# Designing a minibinder for a cupin type-2 domain-containing protein

Target sequence: MSIRTPRHLLFAGLALAFSLPALAHDESGEHEKITPLQEHALADVPGKKGLMVEVSYKPGQVSIPHLHQGAVFAYVLEGAVVSQLQGQQPVTYKAGDSWYEPANTPHLVSRNASESKPAKLLVWLLLDEKAPPLVPLKQ

Starting binder: VDELPITDRELRMLAGMEPLMRRLQENPGDEEAQRAMRALMKAYRRYLRREAAERAAEEAARQ

Backbone model:
Amino acid sequence: MSIRTPRHLLFAGLALAFSLPALAHDESGEHEKITPLQEHALADVPGKKGLMVEVSYKPGQVSIPHLHQGAVFAYVLEGAVVSQLQGQQPVTYKAGDSWYEPANTPHLVSRNASESKPAKLLVWLLLDEKAPPLVPLKQ
Amino acid sequence: VDELPITDRELRMLAGMEPLMRRLQENPGDEEAQRAMRALMKAYRRYLRREAAERAAEEAARQ
């Protein structure tokens, strides 16, 4: 009687991890893990690509400040994160919540709201085909 | 309960980051802004860890 855990194809998502060379490169220590899920040139939106990623935060993890050169939609899959875009107040988003980031809007903070539980996001980005997934602030 | 609330101190640290982020968006090679942001991020991470430890200690003391 084995429950066939539905073949999540979790490994298929990991196969795309190598397509984001700029992700999480950081000399200061551990950072959130960015796992590519889908990346497609969009024939009906010339010059653009859609990029879908999963972002995992370890307990207590804090992103580096960054921006994206395209629109971003984020959805909280698990746990809670504190997020602040420049010009806005920080907000705690919990599982089931979502937010929008206009292109080129600085993302000052994105941190796990918990020091003891992980958090996870599903993130969709509409980018120029040659744009990197994010532009980190060097620190 | 388990989540760290957004405190006034956190708000002040984030407000300090905002002008630095704007400078770096306009000029990514601004070395003064890079150093200031790195220092502020280090202090911010330290604050979050201390805050979490204090809340955990308070929770343990109540049990």

None of these binders has been made or tested, so every structure and binding effect is a prediction.

## Step 1: Q25M

What does Q25M do in the binder's first helix?

It is predicted to weaken binding. Gln25 hydrogen-bonds to the backbone of target Asn104 and rests against target Pro106. Methionine keeps the proline contact and reaches target Leu67, but loses the hydrogen bond, which may cost more than the added packing returns.

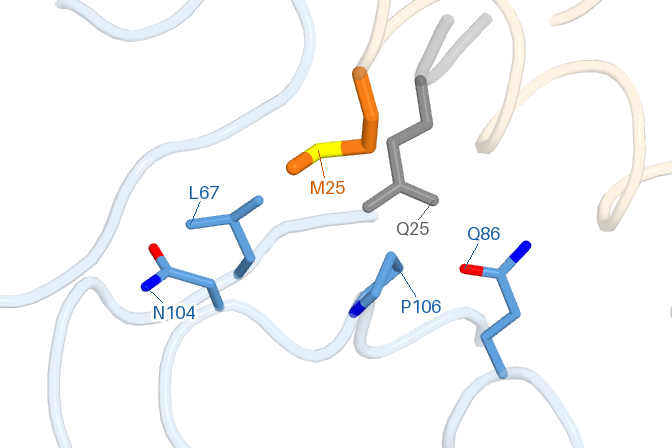
Q25M near target Leu67, Asn104 and Pro106, with the old side chain gray, the new one orange and the target blue. Only one of the repeated predictions is pictured each time, with dashes for its possible hydrogen bonds; a bond that most other predictions lack is treated as absent in the text.

## Step 2: E10K

How does reversing a first-helix charge with E10K affect the complex?

The change is predicted to weaken binding greatly, and no reliable binding arrangement emerges. Binder Glu10 forms a salt bridge with target Arg111, so lysine probably replaces attraction with repulsion.

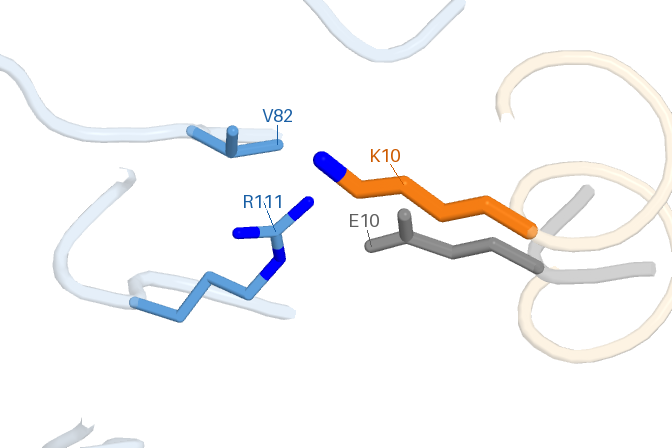
E10K overlaid on the parent's pose, near target Val82 and Arg111.

## Step 3: L4V, Q25M and R45K

What happens when Q25M joins L4V in the N-terminal loop and R45K in the second helix?

The trio is predicted to strengthen binding and becomes the parent sequence. Val4 keeps leucine's backbone hydrogen bond with target Ala113 and adds one to target Arg111. Met25 again trades target Asn104 for Leu67, while Lys45 lies against target Val62 as arginine does. Since Q25M alone is unfavorable, the gain probably depends on its companions, perhaps through firmer anchoring of the loop.

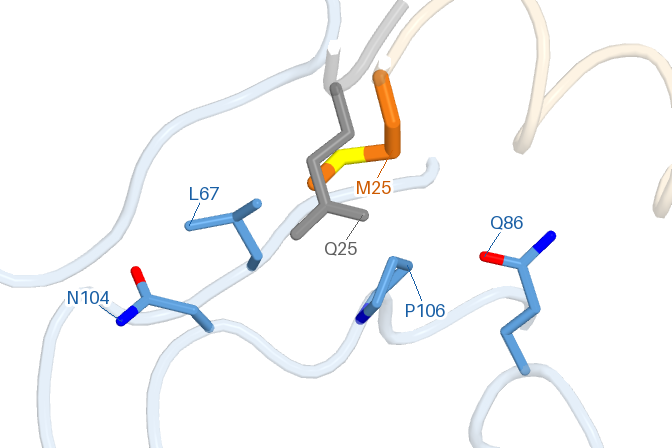
Q25M beside target Leu67, Asn104 and Pro106.

## Step 4: E54R

What comes of E54R, a charge reversal in the second helix?

Predicted binding is essentially unchanged, and the parent sequence stays. Neither side chain makes lasting contact with the target, which probably explains the tolerance.

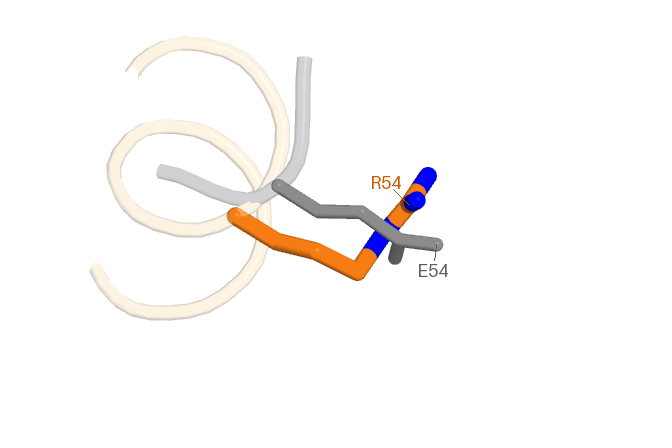
E54R, with no target residue close enough to draw.

## Step 5: E3D, P5Y and I6L

How does the binder's N-terminal loop respond to E3D, P5Y and I6L?

Together they are predicted to weaken binding sharply, leaving the binder's placement uncertain. In the parent sequence, Glu3 touches target Ala113, Pro5 grazes target Arg111, and Ile6 sits against target Val82, Pro90 and Val91. Reshaping the loop may spoil this fit, though this step cannot single out a cause.

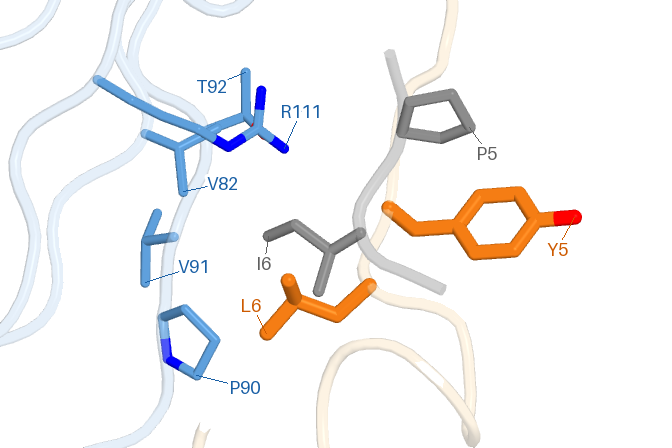
I6L and P5Y overlaid on the parent's pose, near target Val82, Pro90, Val91 and Arg111.

## Step 6: Q34H

What does Q34H do in the second helix?

This change is predicted to weaken binding substantially. Binder Gln34 lies against Lys138 and Gln139 at the target's C-terminus, whereas histidine touches only Lys138. So small a difference does not explain the size of the effect.

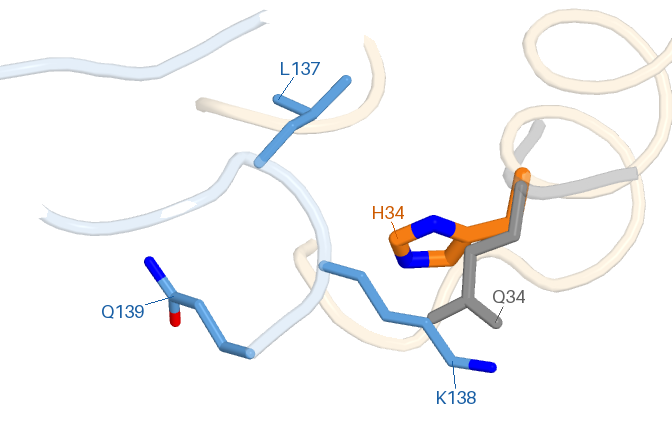
Q34H near target Leu137, Lys138 and Gln139.

## Step 7: I6L

How does I6L fare on its own?

It is predicted to weaken binding by a wide margin. Leucine keeps isoleucine's contacts with target Val82 and Pro90 but misses Val91. Binder Met17, Met21 and Tyr44 also lose packing, despite gains at binder Val4 and Glu18. The side chains are isomers, so this hydrophobic patch seems to select for isoleucine's shape, with its branch close to the backbone.

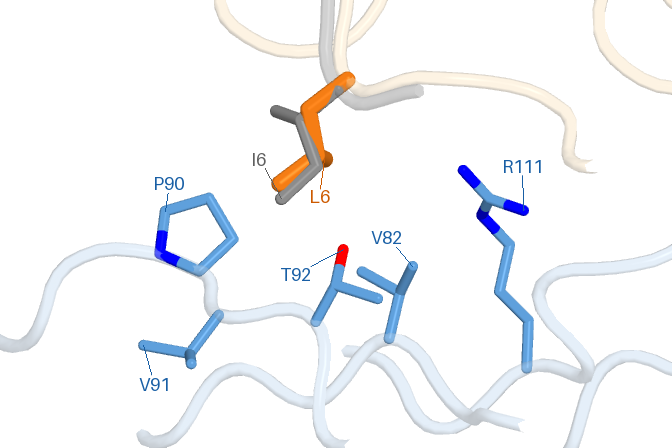
I6L against target Val82, Pro90 and Val91.

## Step 8: M21S, Y44D and A52V

What follows from M21S in the first helix with Y44D and A52V in the second?

The combination is predicted to weaken binding, and the binder shifts position. Ser21 hydrogen-bonds to target Gln86 but gives up methionine's packing with target Pro65, Pro106, Leu108 and Leu137. Asp44 loses tyrosine's contacts with target Val62, Val109 and Arg111, and Val52 loses alanine's with target Glu115. Reduced hydrophobic packing is a plausible cause, though no single change can be blamed.

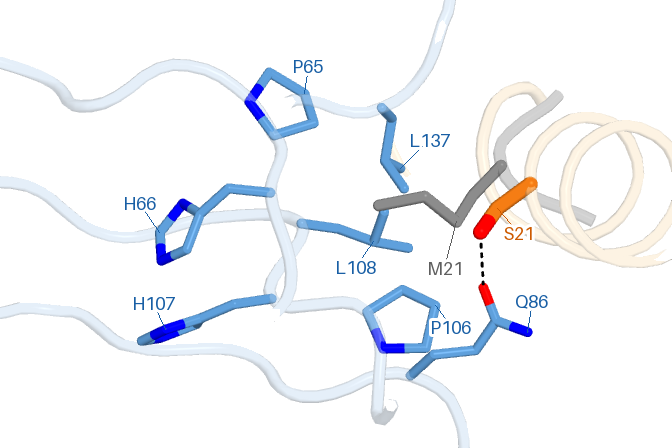
M21S among target Pro65, Gln86, Pro106, Leu108 and Leu137.

## Step 9: I6Q, R38L and A52N

What is the effect of I6Q in the loop with R38L and A52N in the second helix?

These changes are predicted to weaken binding severely, with no dependable model of the complex. In the parent sequence, Arg38 only brushes target Gln139 and Ala52 touches target Glu115. Putting polar glutamine on Ile6's hydrophobic patch is a likely problem, given the sensitivity to I6L, but the others may contribute.

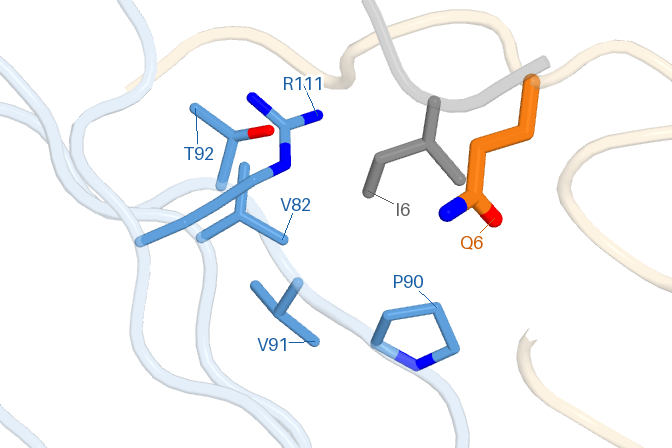
I6Q overlaid on the parent's pose, near target Val82, Pro90 and Val91.

## Step 10: M21V

What happens with M21V in the first helix?

Valine is predicted to strengthen binding and enters the parent sequence. It loses methionine's contact with target Pro65 but keeps target Gln86, Pro106, Leu108 and Leu137. Target Leu108 now meets binder Glu18 instead of binder Met17. A compact, less flexible side chain may fit more easily while preserving the hydrophobic packing that serine lacks.

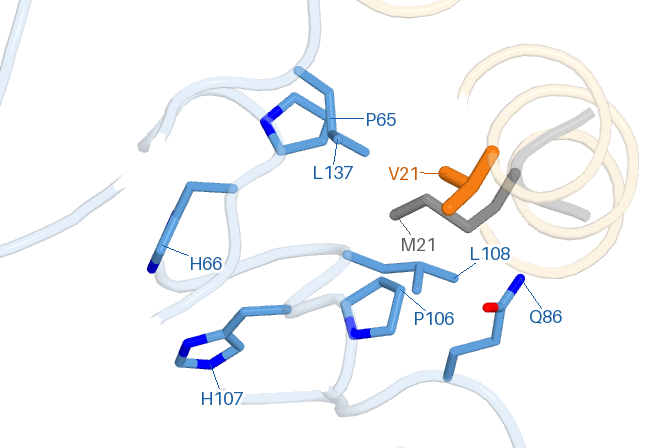
M21V among target Pro65, Gln86, Pro106, Leu108 and Leu137.

## Step 11: D8E

What does lengthening a first-helix acidic side chain with D8E do?

It leaves predicted binding about the same and is not kept. Neither residue steadily touches the target. A salt bridge appears between binder Asp2 and target Lys117, without evident benefit.

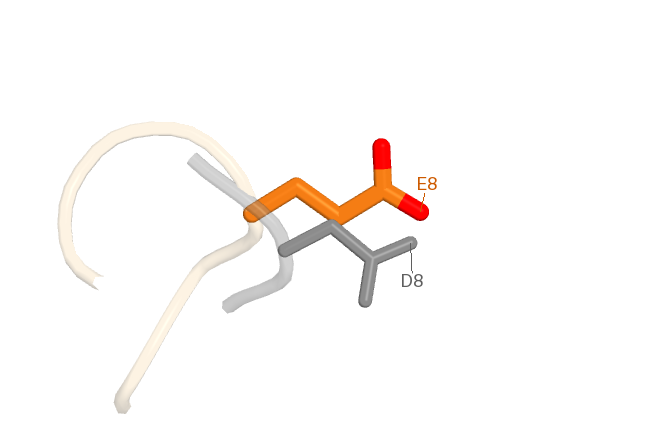
D8E, with no target residue within drawing range.

## Step 12: R49N

How does R49N affect the second helix's contacts?

The change is predicted to weaken binding. Both side chains only graze target Glu115, while binder Arg22 loses its contact with target Gln86. Removing a positive charge near the glutamate might matter, but the contacts offer no clear explanation.

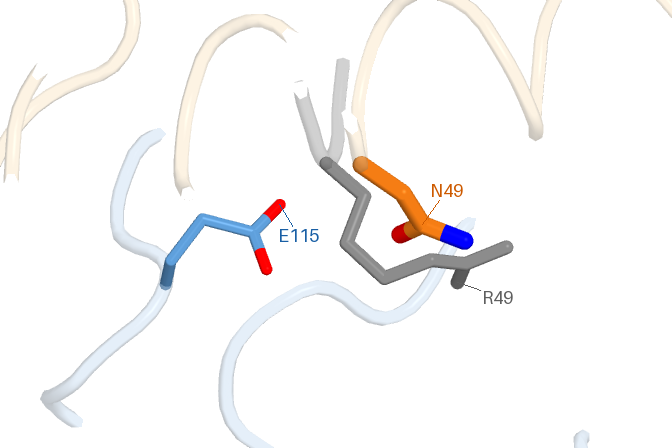
R49N near target Glu115.

## Step 13: D2Q, E18N, Y44F and R49L

What results from D2Q, E18N, Y44F and R49L, spread across the loop and both helices?

The set is predicted to weaken binding drastically, and the binder's position cannot be trusted. In the parent sequence, Asp2 hydrogen-bonds to target Ser114 and Ser116, Glu18 to target Gln86 and Gly87, and Tyr44 to target Arg111. Arg49 skims target Glu115. Phenylalanine lacks tyrosine's hydroxyl, and the other changes all remove charges, so several polar interactions may suffer at once.

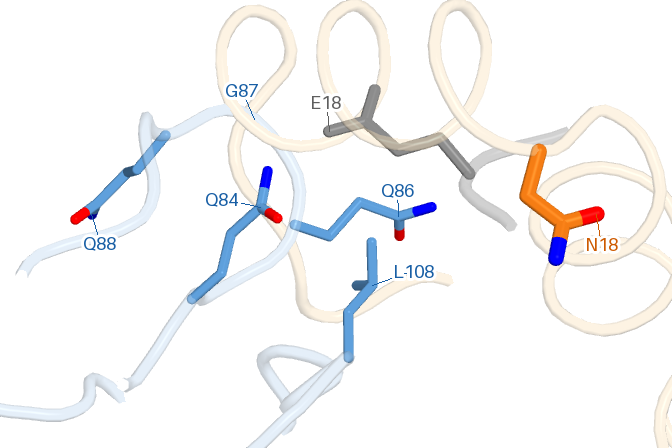
E18N overlaid on the parent's pose, near target Gln86, Gly87 and Leu108.

## Step 14: R12E, R22D, A39S and A43S

What do R12E and R22D in the first helix do alongside A39S and A43S in the second?

They are predicted to strengthen binding, and all pass into the parent sequence. Asp22 hydrogen-bonds to target Gln86, which arginine merely lies against. Meanwhile, binder Glu18 loses its backbone hydrogen bond to Gln86, and binder Val21 its packing there. Binder positions 12, 39 and 43 make no lasting target contact before or after. The new bond may help, but so may the more negative overall charge.

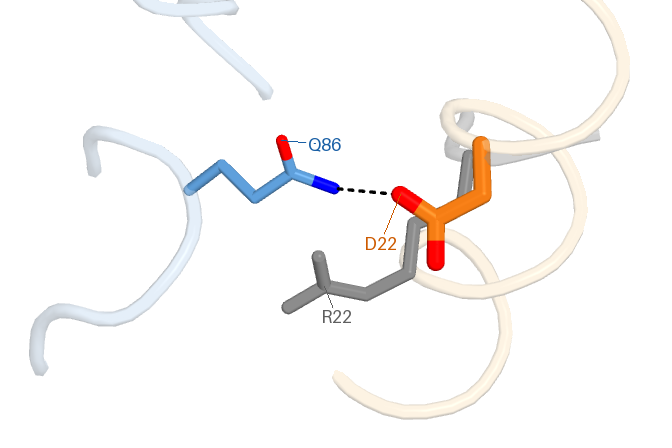
R22D beside target Gln86.

## Step 15: D22T, Q34K and M37F

How do D22T in the first helix and Q34K and M37F in the second work together?

Predicted binding barely moves, so the parent sequence stands. Thr22 preserves the hydrogen bond to target Gln86. Lys34 keeps target Gln139 but loses Lys138, while Phe37 adds target Leu137 to methionine's contacts with Pro65 and Gln139. Gains and losses may cancel.

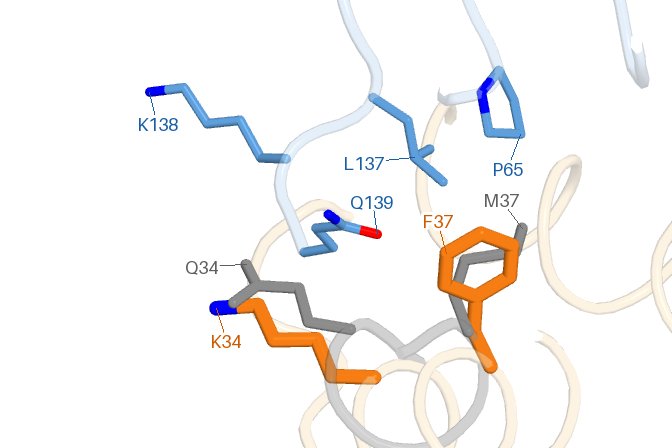
M37F and Q34K near target Pro65, Leu137, Lys138 and Gln139.

## Step 16: E18Y

What does an aromatic ring do in the first helix with E18Y?

The change is predicted to weaken binding and is dropped. Tyrosine still touches target Leu108 and hydrogen-bonds to target Gln84, but loses glutamate's packing with target Gln86 and its bond to the target's Gly87 backbone. Glutamate's reach and carboxylate probably suit that loop better.

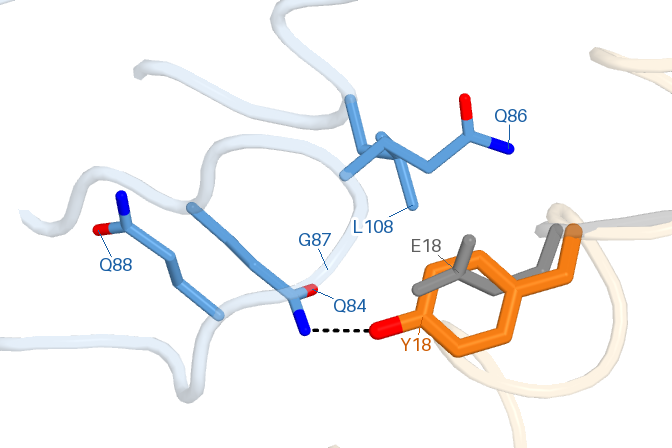
E18Y near target Gln84, Gln86, Gly87 and Leu108.

## What the predictions favor

The best design comes from step 14 and carries L4V, R12E, M21V, R22D, Q25M, A39S, A43S and R45K. It is predicted to bind far more strongly than the starting binder, with a confidently modelled interface.

Final binder: VDEVPITDRELEMLAGMEPLVDRLMENPGDEEAQRAMRSLMKSYKRYLRREAAERAAEEAARQ

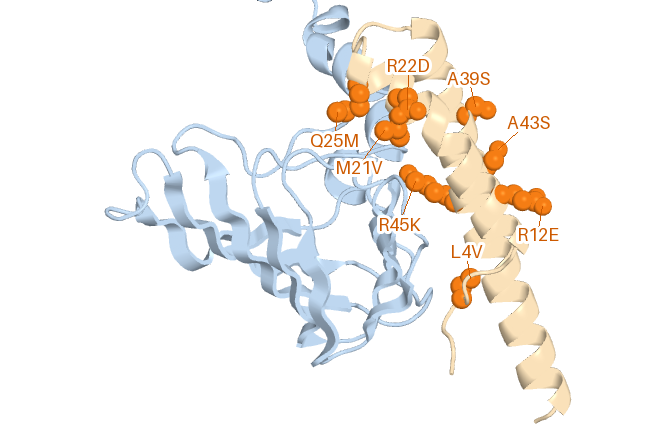
The final complex, with the target pale blue, the binder pale orange and side chains that differ from the start as orange spheres.

What does this target want from a binder?

Single changes give the firmest guidance. The predictions favor isoleucine at binder position 6 against target Val82, Pro90 and Val91, and a compact hydrophobic residue at 21 against target Pro106, Leu108 and Leu137. They favor glutamate at 10 to pair with target Arg111, and at 18 to reach the target's Gly87 backbone.

Less directly, they support binder Asp2 and the Val4 backbone gripping the target from Arg111 to Ser116, a small hydrogen-bonding residue at 22 facing target Gln86, and binder Tyr44 combining packing with a hydrogen bond to target Arg111.

The models argue against a positive charge at binder position 10, leucine at 6, tyrosine at 18, histidine at 34 and asparagine at 49. Methionine at 25 is favored only in combination, while positions 8 and 54, away from the target, tolerate the changes tried.